# Shaping an antibody Fv against a Rhodobacterales phosphatase

The starting design is an antibody Fv that sets loops from both VH and VL against a TIGR01244 family phosphatase from Rhodobacterales. Every structure and binding outcome here comes from computation, not experiment.

Target: MPMQVHKVTEKFTISGQISASDVPLIKASGFKTIMCNRPDGEEFGQPTAAIIKKAAEDHEMKFFYLPLGRSAITNELLEGFRDVVNGDHGSVFAYCRSGSRCGMLWNASQN

Starting design: VH: QVQLVQSGAEVKKPGASVKVSCKASGYTFTSDESNWVRQAPGQGLEWMGLIYLDSGDTNYAQKLQGRVTMTTDTSTSTAYMELRSLRSDDTAVYYCARPIIAGFGFYWGQGTLVTVSS VL: DIQMTQSPSSLSASVGDRVTITCKASQNIYGNLGWYQQKPGKAPKRLIYSAKILDSGVPSRFSGSGSGTEFTLTISNLQPEDFATYYCQQIGVDTDTFGQGTKLEIK

A model of the two together, with the target as the first chain:
């Protein structure tokens, strides 16, 4: 059962935190890329980006780690985000804790 | 589809406490902070704070730090906001609000009028 | 903390007019801004999210623009039902802030 997600565009979808067991469902839904916008270590029991990266790669998906913490969005982060969502990476599934940071980065990328 | 239903209006004396509930029903998103916003008569909207529904972590507006406690009961999809040491300028409509989707705005409860009068 | 400054605090206009409401952020919020309409005794209703995207069912006479620190809500061809109070909202990580509101009154 997939987590609730928000389709922002035909090629960009955001979500709250996922687990490694969600990755096969994300693949089956047609996504080519998973992007993590959540820093490791925010809460006890949080799956690390490395664990999700391995699951993504085991299912032949690209993985990008572009975390946004509680600090301001940097130009470097924003440029990296744009490279992922606008690049040749197919449909992108982004996640953070709640999806909020994914949405904020996407809003910023469009301005 | 998503409805946020709040507890009824309350009248309190200065120095008392009030606890407002907010129950979500219908379809809910997994993006899962519950925000509280208040509005004094004739005034604008003032964000009070939030609680993350799964972890219980909170972040309160600095003005209210020490007087507000937010809690959740995830089994009933209910959030609570308690405001202590009430003063007359705490008279307001109190709203709960939950994100429609992260970064894209809120569903709002119907509001709960809390009147603080001596 | 990000402060949102909304102007004007009130304005009077006639049916058919075009009005503009401005919201300024104390620091760059990119496009992380929403616009809300509130009528007396009602909860706020979202009009615009992501600075410029109309919510479902919102008439096209409403439009949003801006990015970074300065944002504008425009209402063209003002209708009787548009007389209300309007708020901008910045959505941040772990915090949210509202402008102080703009009351739009019938002239």
């Amino acid at each position: 059962m997939p987590m609730q997600v928000h389709k922002v565009t035909e090629k960009f979808t955001i979500s709250g935190q996922i687990s490694a067991s969600d990755v096969p469902l994300i693949k089956a839904s047609g996504f080519k890329t998973i992007m993590c916008n959540r820093p490791d270590g925010e809460e006890f029991g949080q799956p690390t980006a490395a664990i999700i990266k391995k699951a993504a790669e085991d299912h032949e998906m690209k993985f990008f780690y572009l975390p946004l913490g509680r600090s301001a969005i940097t130009n470097e982060l924003l440029e990296g985000f744009r490279d992922v969502v606008n690049g040749d990476h197919g449909s992108v599934f982004a996640y953070c804790r709640s999806g909020s940071r994914c949405g904020m980065l996407w809003n910023a990328s469009q301005n | 589809q998503v409805q946020l239903v709040q507890s009824g209006a309350e009248v309190k004396k200065p120095g008392a406490s009030v606890k407002v509930s907010c129950k979500a029903s219908g379809y809910t998103f997994t993006s899962d902070e519950s925000n509280w916003v208040r509005q004094a008569p004739g005034q604008g909207l003032e964000w009070m704070g939030l609680i993350y529904l799964d972890s219980g972590d909170t972040n309160y507006a600095q003005k209210l730090q020490g007087r507000v406690t937010m809690t959740t009961d995830t089994s009933t999809s209910t959030a609570y906001m308690e405001l202590r040491s009430l003063r007359s300028d705490d008279t307001a409509v109190y709203y709960c609000a939950r994100p429609i989707i992260a970064g894209f705005g809120f569903y709002w409860g119907q509001g709960t009028l809390v009147t603080v009068s001596s | 903390d990000i402060q949102m400054t909304q102007s004007p605090s009130s304005l009077s206009a006639s049916v058919g007019d075009r009005v503009t409401i401005t919201c300024k952020a104390s620091q760059n919020i990119y496009g992380n801004l929403g616009w809300y309409q509130q009528k007396p005794g009602k909860a706020p209703k979202r009009l615009i999210y992501s600075a410029k995207i109309l919510d479902s069912g919102v008439p096209s006479r409403f439009s949003g623009s801006g990015s970074g620190t300065e944002f504008t809500l425009t209402i063209s061809n003002l209708q009787p039902e548009d007389f209300a109070t309007y708020y901008c909202q910045q959505i941040g990580v772990d915090t949210d802030t509202f402008g102080q509101g703009t009351k739009l009154e019938i002239k």

Numbering is sequential along each chain. Binder residues are marked VH or VL; unmarked residues are the target's.

VH T30 lies against M3 and Q4, VH Y52 and VH S55 meet R97, and CDR-H3 spans the strand residue H6 and the helix from S100. VL N32 and VL S50 hydrogen-bond to N107 on that helix, VL Y30 bonds to the backbone of I73, and VL D94 forms a salt bridge with R70.

## VH T30S

What does removing a methyl group with VH T30S do? Predicted affinity is about the same, and the starting design remains the incumbent, the best so far. Contacts with M3 and Q4 disappear, as does VL N32's hydrogen bond to the M104 backbone, suggesting that these contribute little.

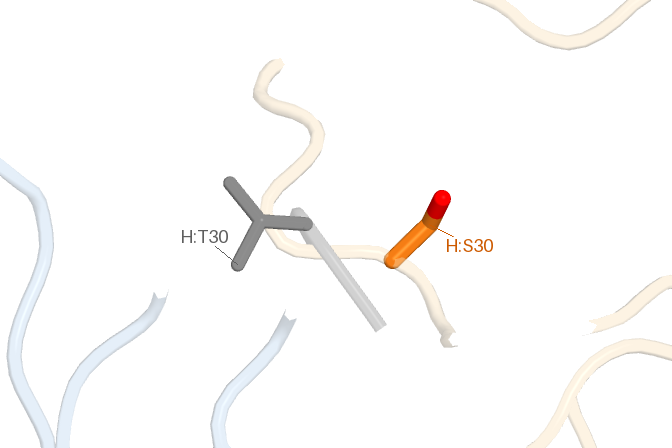
VH T30S, with the old binder overlaid on the new pose: old side chain gray, new orange, and no target residue (blue in other close-ups) near enough to draw. Only one of the repeated predictions is pictured each time, with dashes for its possible hydrogen bonds; the text counts only contacts that most of the models share.

## VL Y30L

Can leucine stand in for tyrosine in VL Y30L? The result is a predicted loss. Tyrosine bonds to the I73 backbone and rests against I73, L78 and A108. Leucine has neither ring nor hydroxyl, and the mutant cannot be placed reliably.

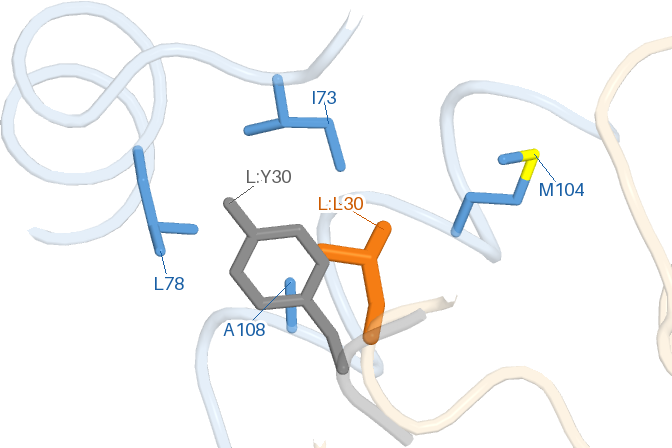
VL Y30L overlaid on the earlier pose, with I73, L78, M104 and A108.

## VH T30S, VH T58A and VH P99L

What happens when VH T30S comes with VH T58A and VH P99L? The predicted gain is large, and this mutant becomes the incumbent. VH S30 keeps contact with Q4 but not the backbone hydrogen bond, VH A58 stays off the target, and VH L99 grazes S98 and S100, where proline has no steady contact.

The pose shifts: VH E33 meets S98 and VH I101 reaches Q4 and V5, while VH F104 leaves G103 and VL N32 sheds some helix contacts. Replacing a rigid proline may let CDR-H3 settle differently, but no mutant isolates that substitution.

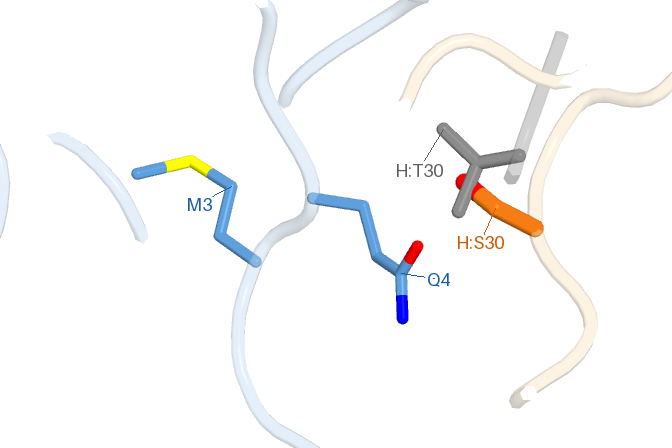
VH T30S beside M3 and Q4.

## VH S31R, VL S50G and VL V93L

How do VH S31R, VL S50G and VL V93L fare together? Predicted affinity is lower. Arginine adds a hydrogen bond to the Q17 backbone, leucine trades R101 for S71 and A72, and VH D57 gains a salt bridge with R97. Glycine, however, gives up the hydrogen bond to N107, which may outweigh those additions.

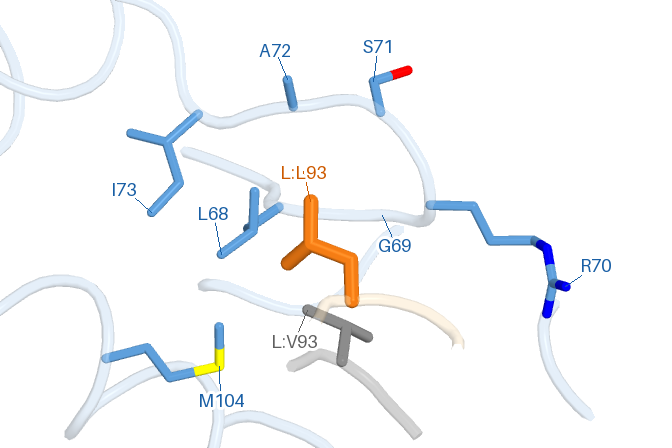
VL V93L with the target stretch from L68 to I73, and M104.

## VL Y30W

Does the larger ring of VL Y30W suit this site? It brings a predicted loss. Tryptophan keeps contact with I73 and A108 and adds L78, but the bond to the I73 backbone goes. Tyrosine's hydroxyl seems worth more than extra nonpolar surface.

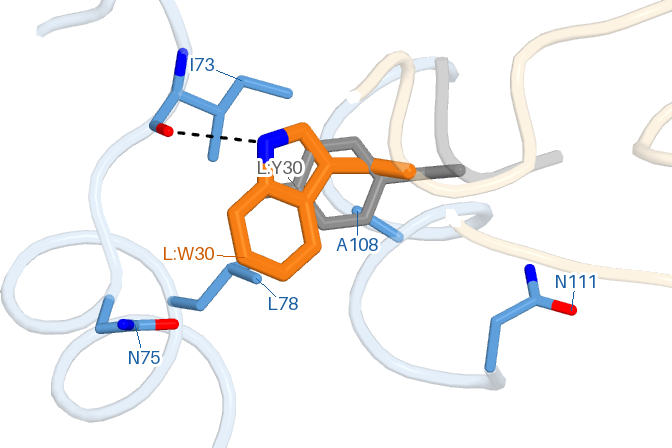
VL Y30W near I73, L78 and A108.

## VL D94Y

What follows when VL D94Y swaps an acid for an aromatic ring? Predicted affinity is much lower. Aspartate pairs with the positive R70, a salt bridge that neutral tyrosine cannot make. That probably matters, though the mutant's placement is uncertain.

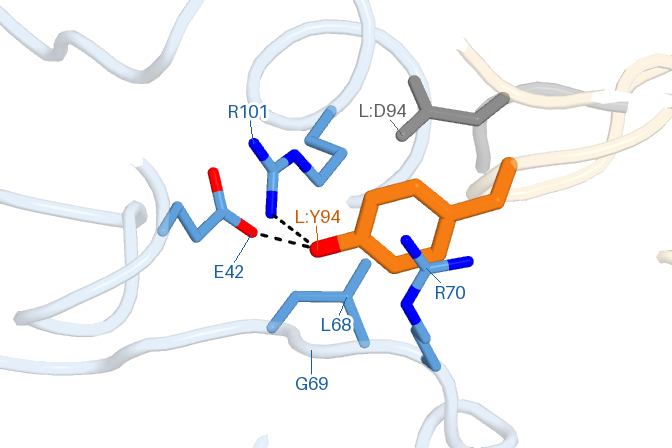
VL D94Y near L68, R70 and R101.

## VH S31G, VH S55K and VL S50R

What comes of replacing serines through VH S31G, VH S55K and VL S50R? A large predicted loss follows. Lysine drops the hydrogen bond to R97, arginine touches N107 without bonding, and glycine retains only a light contact with S98. Positive charge near R97 may add to the cost, but the effects cannot be separated.

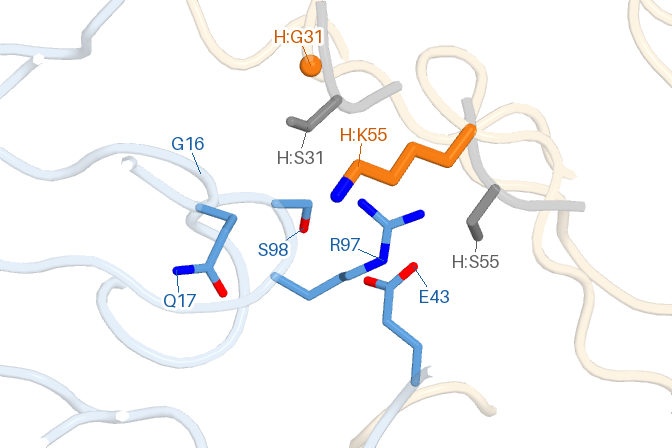
VH S55K and VH S31G with G16, Q17, E43, R97 and S98.

## VL G92P

How does CDR-L3 take the stiffening substitution VL G92P? Predicted affinity falls. Glycine brushes M104, whereas proline makes no lasting contact. Neighbouring VL V93 loses L68, and other contacts come and go, so proline's constrained backbone may be reshaping the loop.

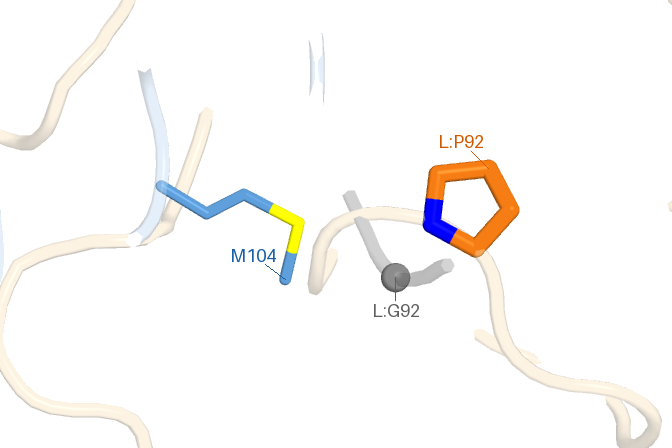
VL G92P beside M104.

## VH Y52D, VH I101T and VL G31I

Where do VH Y52D, VH I101T and VL G31I lead? They give a large predicted loss, with no dependable pose. In the incumbent, the tyrosine leans on R97, the isoleucine covers Q4 to H6, I14 and S15, and the glycine skims N107 and N111. Lost packing in VH or crowding in VL could be responsible.

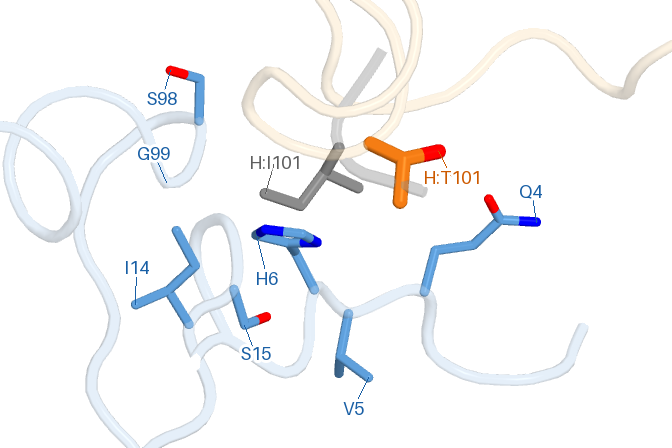
VH I101T overlaid on the earlier pose, with Q4, V5, H6, I14 and S15.

## VH S31D

Is the negative charge of VH S31D welcome? Predicted affinity drops sharply. Serine lightly touches G16, Q17, R97 and S98; aspartate only grazes S98 and forms no salt bridge with R97. The pose shifts, parting VH E33 from S98 and VH S30 from Q4, so the cost plausibly comes from disturbing these neighbours.

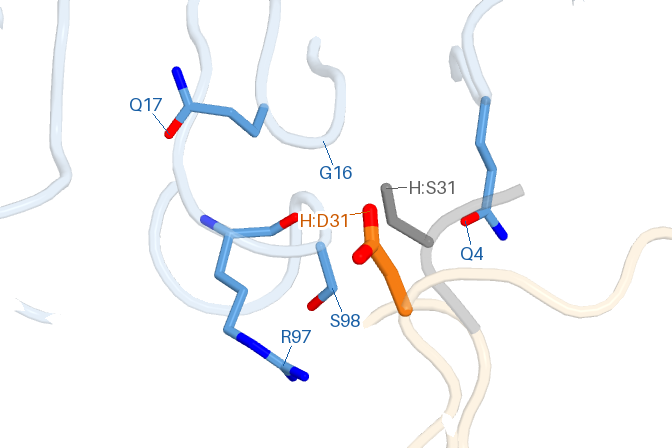
VH S31D with Q4, G16, Q17, R97 and S98.

## VL Y30F, VL G31S and VL Y49L

What is the joint effect of VL Y30F, VL G31S and VL Y49L? It is a large predicted loss, and the pose is unresolved. Phenylalanine lacks the hydroxyl for bonding to I73, serine adds bulk near N107 and N111, and leucine replaces a framework ring that just reaches H6. Any of these could contribute.

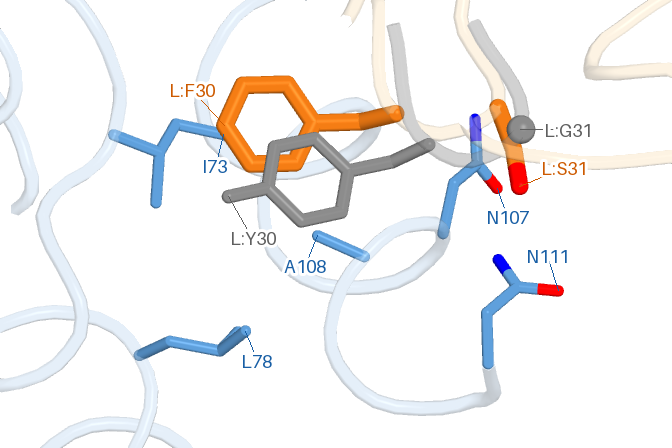
VL Y30F and VL G31S overlaid on the earlier pose, with I73, N107, A108 and N111.

## VH T28S, VH S55L and VL S50Q

How does the Fv respond to VH T28S, VH S55L and VL S50Q? Its predicted affinity is far lower, and its placement unclear. The original threonine hardly meets Q4, while the serines hydrogen-bond to R97 and N107, making their replacement the likelier cause.

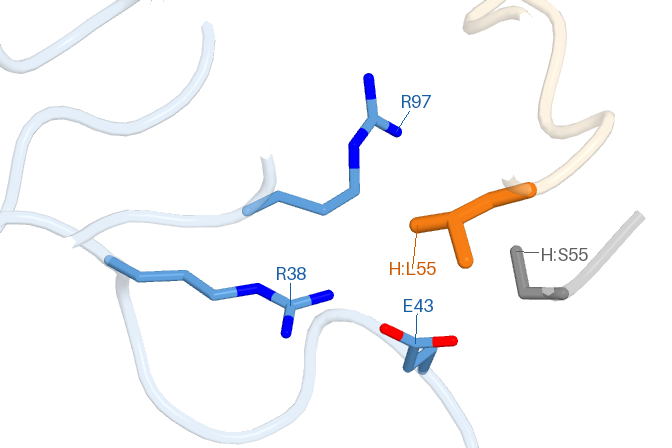
VH S55L with R38, E43 and R97.

## VL N32W

What does the broad side chain of VL N32W bring? The mutant shows a large predicted loss and no trustworthy pose. Asparagine fits against M104 while bonding to N107; tryptophan is probably too bulky to do the same so close to the helix.

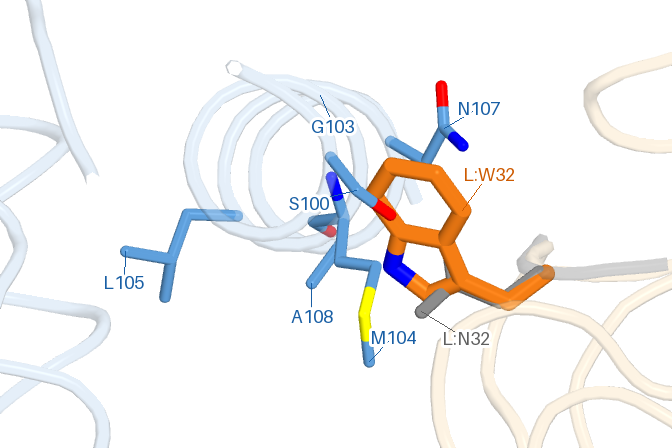
VL N32W overlaid on the earlier pose, with G103, M104 and N107.

## VH A102L

Does lengthening a nonpolar side chain with VH A102L change much? Yes, predicted affinity is much lower. Alanine only brushes Q4 and V5, but light contact need not mean spare room. Leucine may crowd the site, though the mutant is modelled too uncertainly to tell.

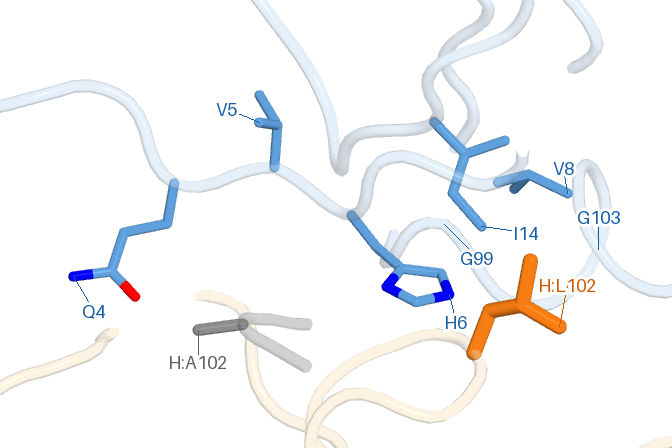
VH A102L overlaid on the earlier pose, with Q4, V5, H6 and I14.

## VL S50D

Can aspartate take over from serine in VL S50D? The outcome is a large predicted loss, without a reliable pose. Aspartate could in principle accept a hydrogen bond from N107, but serine's small, neutral hydroxyl appears to suit that partner better.

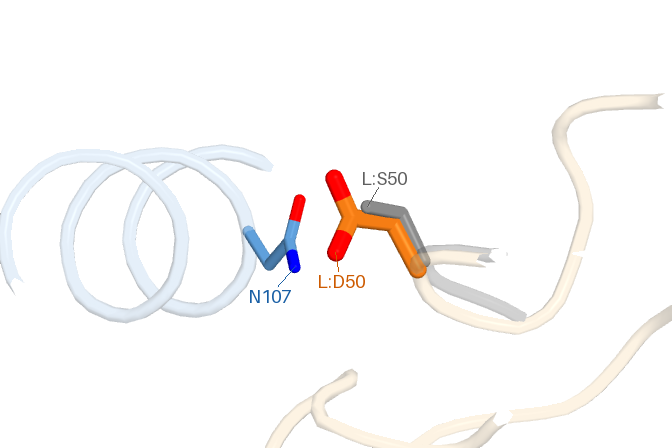
VL S50D overlaid on the earlier pose, beside N107.

## VL I91V

What does trimming one carbon with VL I91V do? It yields a predicted gain, and this mutant becomes the incumbent. Isoleucine and valine both make only glancing contact with S100 and M104, so the contacts do not explain the difference.

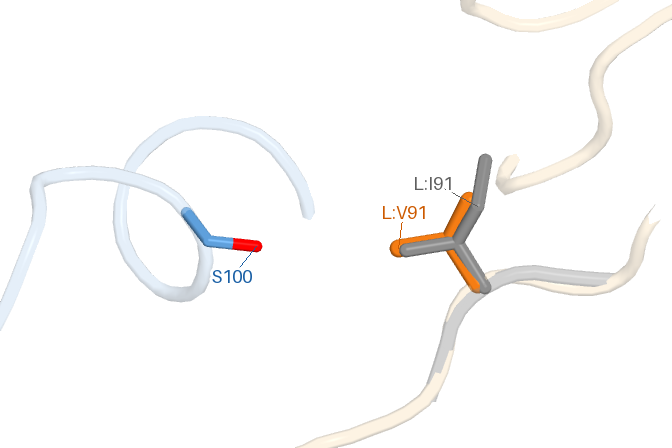
VL I91V beside S100.

## VL G31S

How does VL G31S behave alone? Predicted affinity is far lower than the new incumbent's, and the pose is in doubt. Glycine lies at the edge of N107 and N111, where there may be no room for a side chain, or the loop may need glycine's backbone freedom.

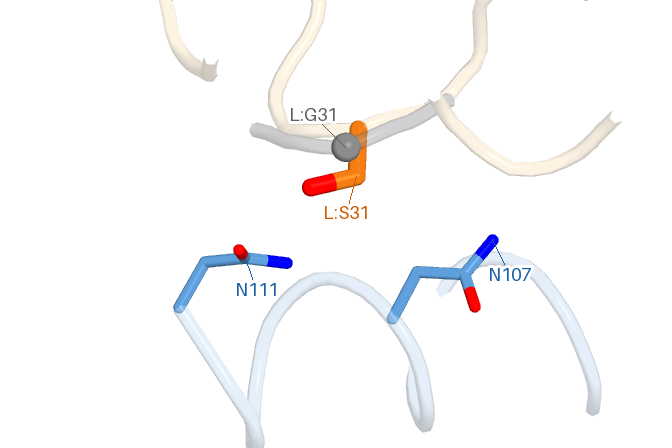
VL G31S overlaid on the earlier pose, with N107 and N111.

## VH L99I, VL N32F and VL S50T

What results from combining VH L99I, VL N32F and VL S50T? The predicted loss is large, and no pose is convincing. Phenylalanine cannot reproduce asparagine's hydrogen bond to N107. Threonine adds a methyl beside the hydroxyl serving that same partner, and isoleucine moves a branch near S98 and S100. Disruption around N107 is a plausible but unisolated cause.

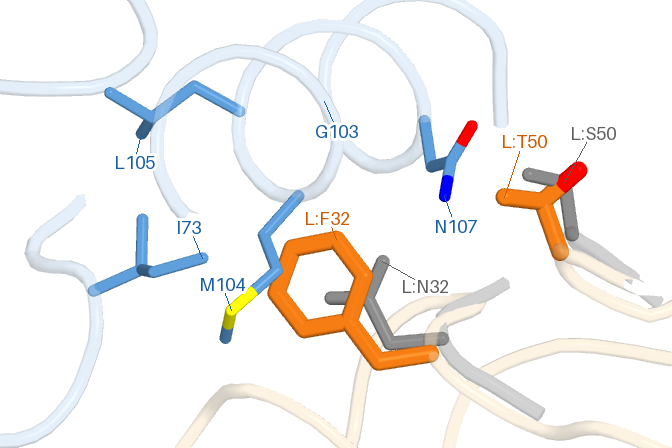
VL N32F and VL S50T overlaid on the earlier pose, with M104 and N107.

## The final design and what the target favors

The best design carries VH T30S, VH T58A, VH P99L and VL I91V. Its predicted affinity is much higher than the start's, and its interface is modelled with moderate confidence.

Final design: VH: QVQLVQSGAEVKKPGASVKVSCKASGYTFSSDESNWVRQAPGQGLEWMGLIYLDSGDANYAQKLQGRVTMTTDTSTSTAYMELRSLRSDDTAVYYCARLIIAGFGFYWGQGTLVTVSS VL: DIQMTQSPSSLSASVGDRVTITCKASQNIYGNLGWYQQKPGKAPKRLIYSAKILDSGVPSRFSGSGSGTEFTLTISNLQPEDFATYYCQQVGVDTDTFGQGTKLEIK

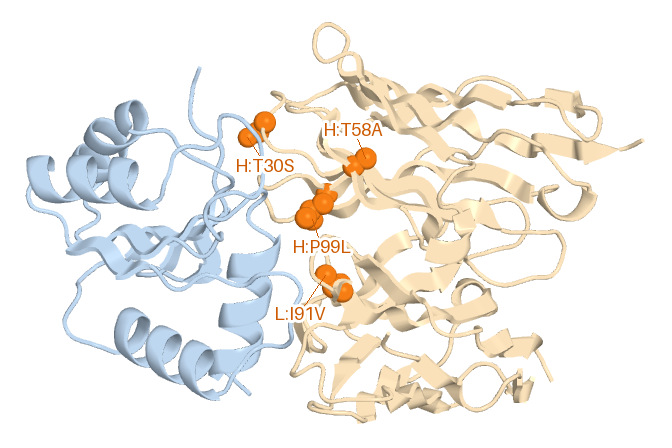
The final complex, with the target pale blue, the binder pale orange and side chains that differ from the start as orange spheres.

In VL, the predictions favor compact, neutral hydrogen-bonding partners for N107 at VL N32 and VL S50, tyrosine at VL Y30 for the I73 backbone, and an acid at VL D94 for R70. They also prefer VL V91 to isoleucine.

In VH, the modelled interface uses nonpolar VH I101 and VH F104 around H6 and I14, VH E33 to bond with S98, and aromatic, acidic and hydroxyl groups at VH Y52, VH D54 and VH S55 around R97. None of these is tested alone.

The predictions favor keeping VL G31, VL G92, VH S31 and VH A102 as they are. Against this target, they argue against adding bulk, charge or rigidity at these lightly touching positions, and against trading a hydrogen bond for a larger surface.